# Designing a Minibinder for Methylmalonyl-CoA Mutase

The target was methylmalonyl-CoA mutase from *Phytohabitans flavus*, possibly a single domain of it.

Target sequence: MPIRVAIFKPGLDSHYRGALTISRHLASRGMEVVYLGNQLPAGAARAALQEDVDVLGISSLSGNHLATVPAVIAELRAQGGQNILVVLGGIIPDIDRPLMFEAGVQRIFGPGTPLEHIAQEITLLVRERDAADASVPIGSPL

Starting binder sequence: DRRRLLAALERDPAAFRAFQERFTAEAKAFLVENGLSPELFEAIEKKYPAPDTPIGYLQFVRNFERIARRKIAALRAQ

Modelled complex:
């Protein structure tokens, strides 16, 4: 099953490592990518659930991550998306990174991160989730 | 059509309740037919709680299917 990734942004990113550049690279690696464009947190969460994605990528360049990221993750959890892994790309000051991880972000990718590394980390995250799911305890076999 | 099913369940609470009851019964029967304990349903529900909304419940259905298929595949590989 291909890894499914949704990407949204609270604002427009014109940098070469913007959401569309990342989307093309992930697709070239065999992932299914849904670009959601600009979204409010509840809309991004609902779209990610409707698309049945493995990973929701937040593309944030300056200013809004402290409000947006926790709100998106809270909406995901409230709507039943606990299985959806969240990654954050963009310019995230070092002092803010612990707050992003505490909110539930699994990885943060700064502007200089190689696209291949992003794809590898997404693959690793999905494999780790799937392995943890395989360990769900059951009673004795019948 | 996931979007169409979701819209139907969102506008009809009785249909949503019937869907939940039917899925619960069918999912547990499916587990037993494949040599798994029906208690796996509750274990998955504990890990991925099903909100009492159609969109949240459909996500739980996906999580159940994903985990159950992996468990069945693991049994068949033994």
């Amino acid at each position: 099953m291909p890894i499914r990734v949704a990407i949204f942004k609270p604002g427009l990113d014109s940098h070469y490592r913007g959401a569309l550049t990342i989307s093309r690279h992930l697709a070239s690696r065999g992932m299914e990518v849904v670009y959601l464009g600009n979204q409010l947190p509840a809309g991004a969460a609902r779209a990610a659930l409707q698309e049945d994605v493995d990973v929701l990528g937040i593309s944030s360049l300056s200013g809004n991550h402290l409000a947006t990221v926790p709100a998106v993750i809270a909406e995901l959890r409230a709507q039943g998306g606990q299985n959806i892994l969240v990654v954050l790309g963009g310019i995230i000051p070092d002092i803010d990174r612990p707050l992003m991880f505490e909110a539930g972000v699994q990885r943060i990718f700064g502007p200089g991160t190689p696209l291949e590394h992003i794809a590898q980390e997404i693959t690793l995250l999905v494999r780790e989730r799937d392995a943890a799911d395989a360990s769900v305890p059951i009673g004795s076999p019948l | 059509d996931r979007r169409r099913l979701l819209a139907a369940l969102e506008r009809d609470p009785a249909a949503f309740r019937a869907f939940q009851e039917r899925f619960t019964a069918e999912a547990k029967a499916f587990l037993v037919e494949n040599g798994l304990s029906p208690e796996l349903f509750e274990a998955i529900e504990k890990k991925y709680p099903a909100p009492d909304t159609p969109i949240g419940y459909l996500q739980f259905v996906r999580n159940f299917e994903r985990i159950a298929r992996r468990k069945i595949a693991a049994l068949r590989a033994q």

Every structure and effect described here came from computational prediction, not from measurement.

## Helix 4 and the target's N83

The first candidate, Q59N, was predicted to bind better than the starting design. In binder helix 4, Q59 had rested against target L49 and G80 and hydrogen-bonded to N83. The shorter asparagine kept the L49 and N83 interactions and hydrogen-bonded to the G80 backbone, suggesting a better-placed amide. This design became the template, the best so far and the basis for further swaps.

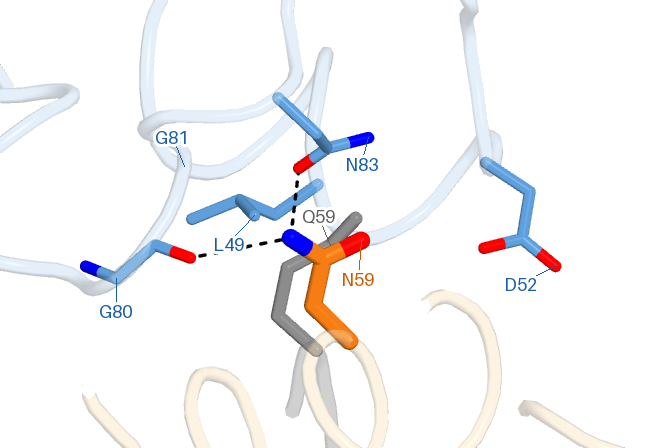
Q59N near target L49, G80 and N83, with the old side chain in gray, the new one in orange and target residues in blue. Only one of the repeated predictions is pictured each time, with dashes for its possible hydrogen bonds; the text counts only contacts that most of the models share.

N59K was likely a setback. Lysine reached a salt bridge with target D52 and the backbone of V53, but gave up the hydrogen bonds to G80 and N83. The site appeared to suit a compact amide better than a long, charged chain.

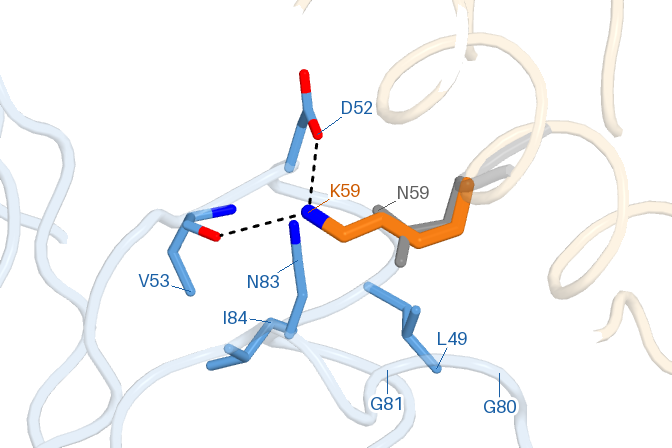
N59K among target L49, D52, V53, G80 and N83.

With N63T+R70S, the binder ended up with weaker predicted binding. In helix 4, threonine only grazed target N83, to which N63 had hydrogen-bonded, and serine lost the arginine's salt bridge to target D130. Either swap could have been responsible.

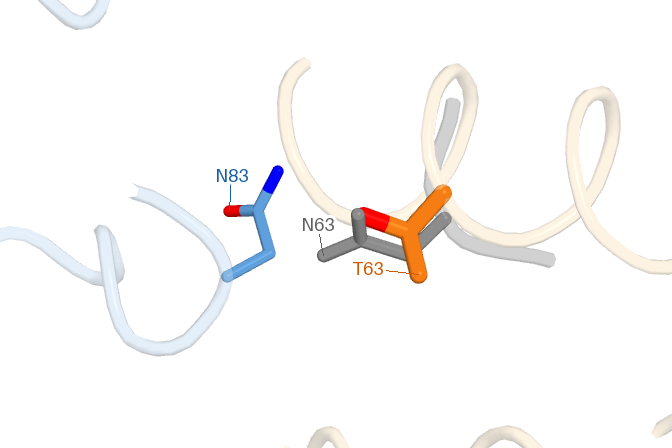
N63T beside target N83.

## Helix 3 and the target's tail

Against the template, L40Y left predicted binding about the same. In binder helix 3, leucine had scarcely reached target V136 and P137. Tyrosine lay against both and I138, and hydrogen-bonded to the V136 backbone. Binder K71 lost its hold on V136, however, perhaps offsetting the gain. The swap was not kept.

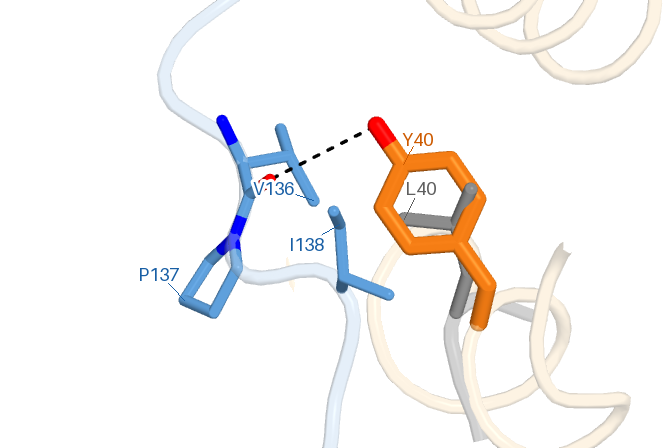
L40Y beside target V136, P137 and I138.

## The binder's central loop and helix 1

Y48L probably impaired binding. From the loop after helix 3, tyrosine had nestled against target Q82, N83 and D133 and hydrogen-bonded to D133. Leucine, shorter and without a hydroxyl, made only glancing contact, and binder N59 lost its hydrogen bonds to G80 and N83.

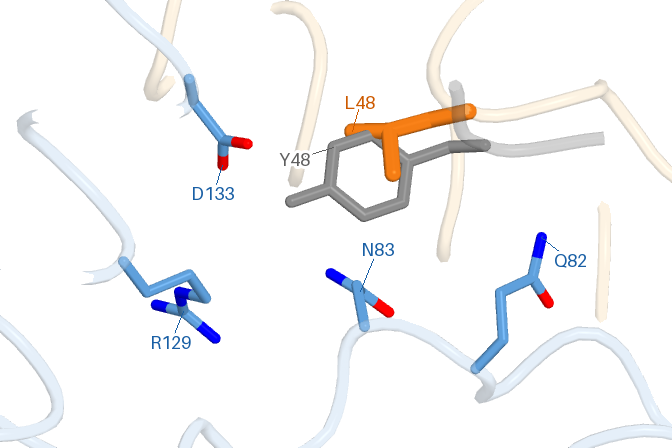
Y48L near target Q82, N83 and D133.

Predicted binding also deteriorated with E10L. The glutamate in binder helix 1 had formed a salt bridge with target R46, whereas leucine found no lasting partner. Losing that charge pair was the likely cost.

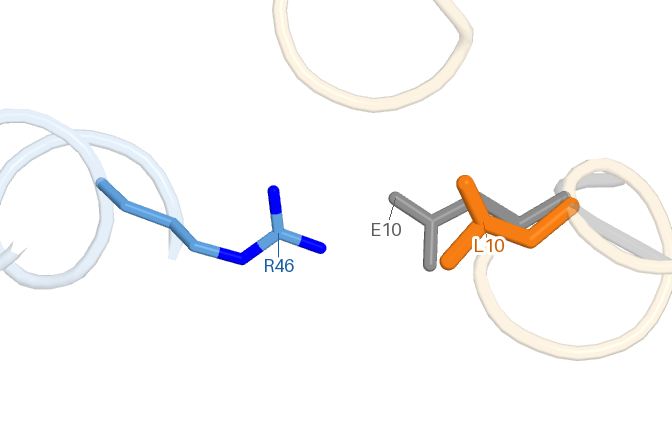
E10L opposite target R46.

Modelled binding by the Y48F variant trailed far behind the template's. Phenylalanine still touched target N83 and D133, but lost Q82 and could not hydrogen-bond to D133. Both replacements thus pointed to the importance of the tyrosine hydroxyl, although the contacts did not explain why phenylalanine cost more than leucine.

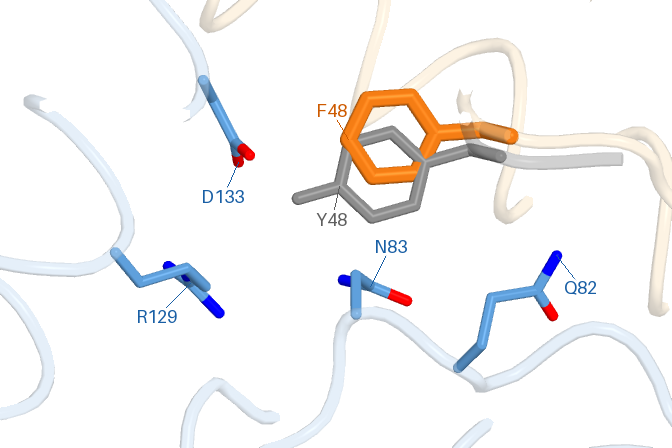
Y48F near target Q82, N83 and D133.

P49S was likely a step backward, although both residues merely brushed target Q82. Neighboring binder Y48 lost its contact with Q82, so the rigid proline may have served to hold the loop in shape.

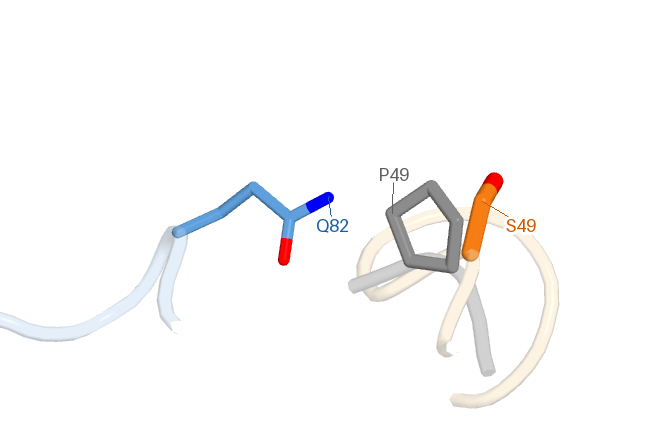
P49S beside target Q82.

As for T53I, the binder was predicted to bind better. Threonine in this loop had made no consistent contact, while the larger, nonpolar isoleucine settled against target Q79. It plausibly added buried surface, since even a polar glutamine offers methylene groups to lean on. T53I joined Q59N in the template.

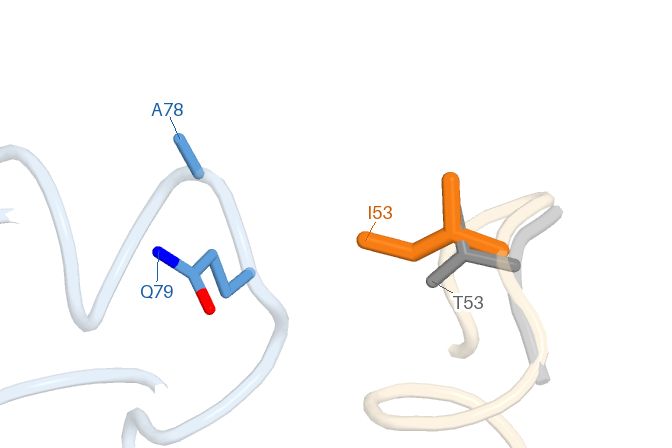
T53I beside target A78 and Q79.

## The target's tail and the patch around L49

Against the updated template, L40Y again left predicted binding essentially unchanged. Leucine now touched target I138, and tyrosine added V136 and P137, with a hydrogen bond to the V136 backbone. Binder K71 again lost its own bond to that backbone, suggesting an exchange with no net benefit. The template kept leucine.

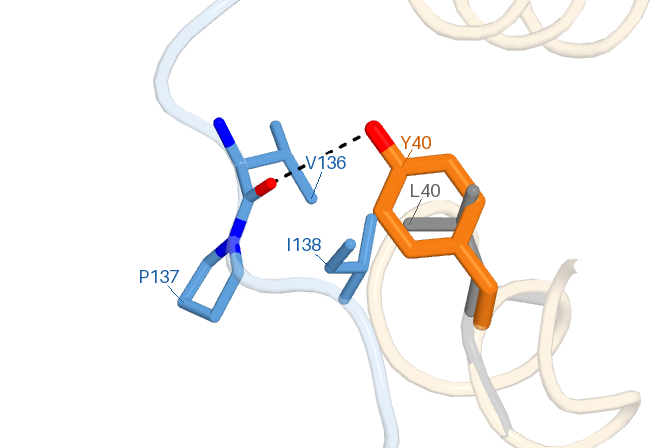
L40Y against target V136, P137 and I138.

I55Q probably impaired binding severely. Isoleucine in binder helix 4 had lain against target R46 and L49, and glutamine retained only L49. A polar amide seemed a poor match for a patch formed by leucine and the hydrocarbon stem of arginine.

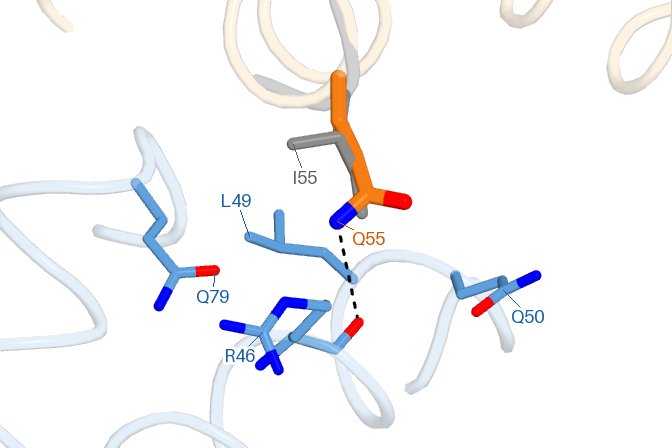
I55Q near target R46 and L49.

With L40Y+N63V, predicted binding improved. Tyrosine extended the leucine's contact with target I138 to V136 and P137, while valine stayed against target N83 without the asparagine's hydrogen bond. Because L40Y alone had been neutral, the gain may have come from valine or from the pairing, but N63V was not tested alone. Both swaps entered the template.

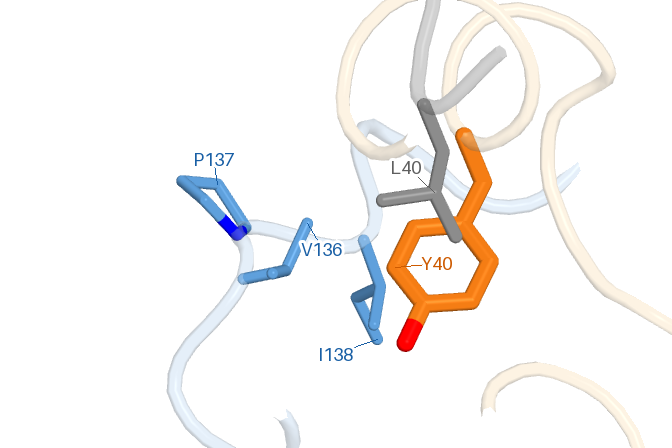
L40Y alongside target V136, P137 and I138.

Computed binding by the I55R variant fell far short of the template's. Arginine hydrogen-bonded to target Q79, but left L49 and brought a positive charge close to R46. The salt bridge from binder E10 to R46 disappeared, as did the contact of binder I53 with Q79. Like glutamine, arginine suggested that this site needed a nonpolar side chain.

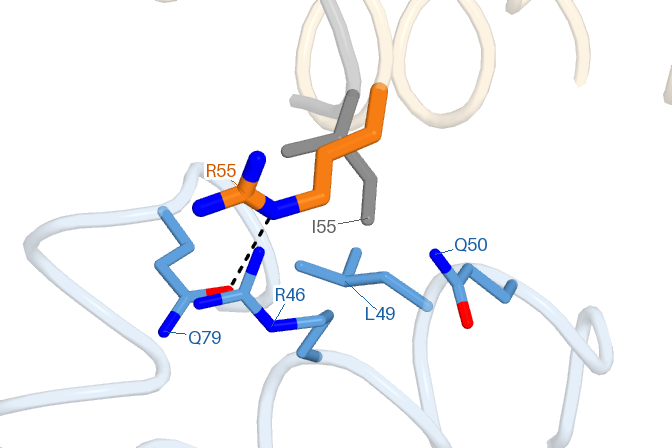
I55R near target R46, L49 and Q79.

## Around the rim of the interface

P51F was likely a setback. Proline in the binder's central loop had rested on target G80, and phenylalanine touched both G80 and Q82. The added contact did not explain the decline, though the loop may have depended on proline's rigidity.

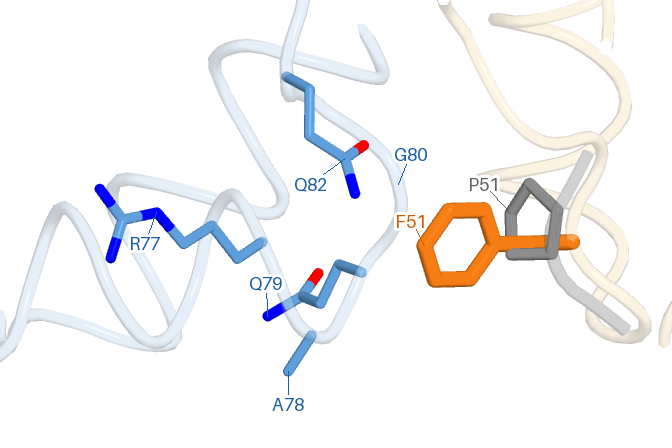
P51F near target G80 and Q82.

With L6A, the binder was expected to bind about as well as before. Leucine in helix 1 had only skimmed target R46 and Q50, so there was apparently little to lose when alanine fell out of reach. Contacts elsewhere also lapsed, including binder I53 with Q79 and I55 with R46, without evident cost. The template kept L6.

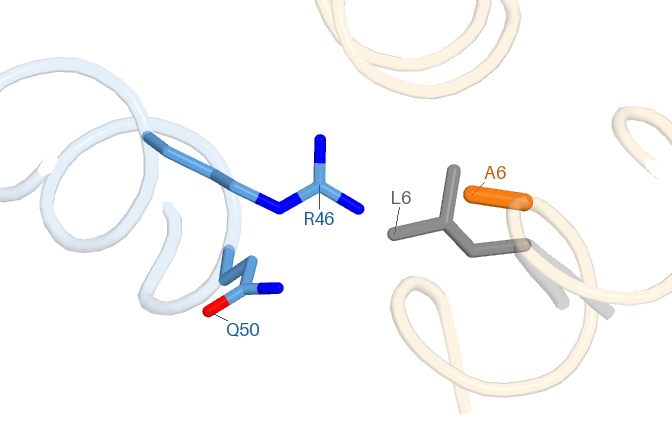
L6A opposite target R46 and Q50.

S37Q made no clear difference to predicted binding. Serine, in the binder loop before helix 3, had touched target G139 and S140. Glutamine instead hydrogen-bonded to the S140 backbone and touched L142. The tail seemed to accommodate either polar residue, and serine stayed.

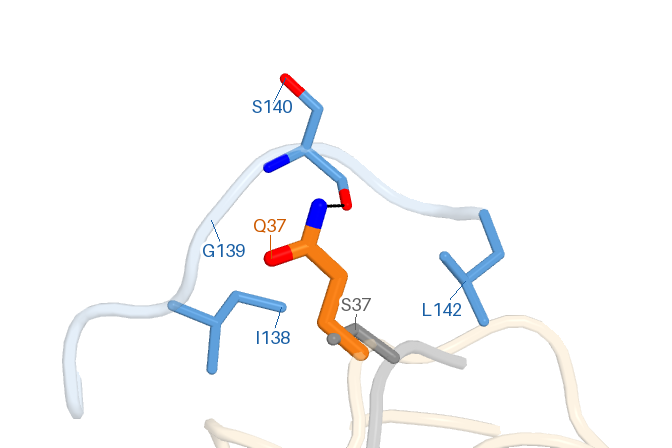
S37Q near target G139, S140 and L142.

A43G+V63N was probably a wash and was not adopted. In binder helix 3, alanine had only grazed target V136 and P137, and glycine barely reached V136. Asparagine at position 63 restored the hydrogen bond to target N83. Unless the swaps offset each other, valine held no clear advantage, which left the source of the earlier L40Y+N63V gain uncertain.

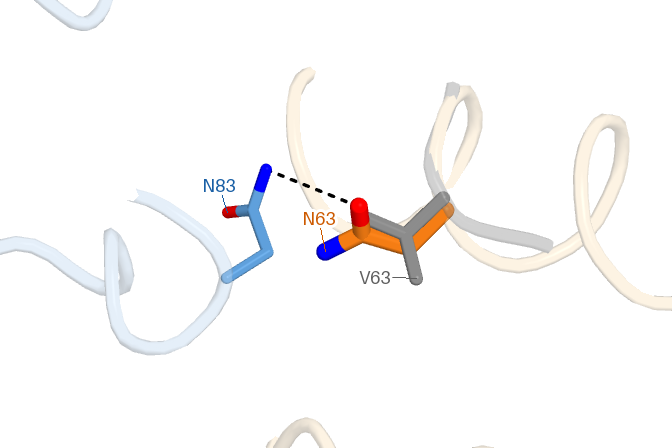
V63N beside target N83.

## What the target favored

The best design carried L40Y+T53I+Q59N+N63V. It was predicted to bind far better than the starting design, and its interface was modelled with confidence.

Final binder sequence: DRRRLLAALERDPAAFRAFQERFTAEAKAFLVENGLSPEYFEAIEKKYPAPDIPIGYLNFVRVFERIARRKIAALRAQ

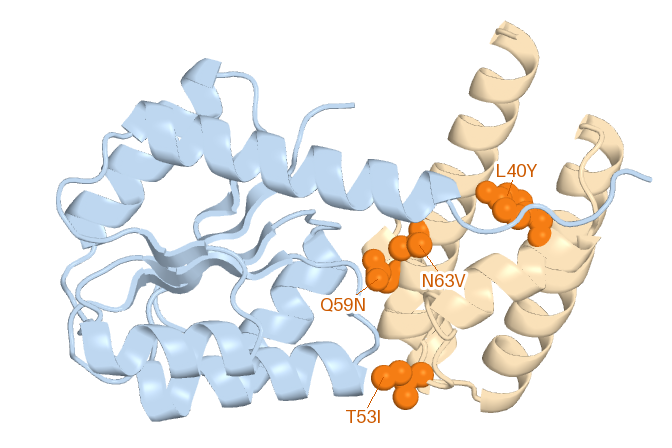
The final complex, with the target in pale blue, the binder in pale orange and the side chains that differ from the start as orange spheres.

The predictions depended most sharply on two binder positions. They favored tyrosine at 48, with its hydroxyl directed at target D133, and nonpolar isoleucine at 55, over target R46 and L49. They also favored a short amide at 59 for target G80 and N83, a nonpolar side chain at 53 beside Q79, an acid at 10 opposite R46, and prolines at 49 and 51.

Tyrosine at 40 was favored only in combination with valine at 63, where asparagine also appeared acceptable. Positions 6 and 37 tolerated the swaps tried. Binder K47, R62, R66 and R70 paired with the target's acidic D52, D130 and D133, though none was tested alone.

The predictions argued against removing the hydroxyl at 48, placing polar or positive side chains at 55, using lysine at 59, losing the acid at 10, or replacing the loop prolines. Extra contacts alone did not reliably improve predicted binding, especially when they displaced existing ones.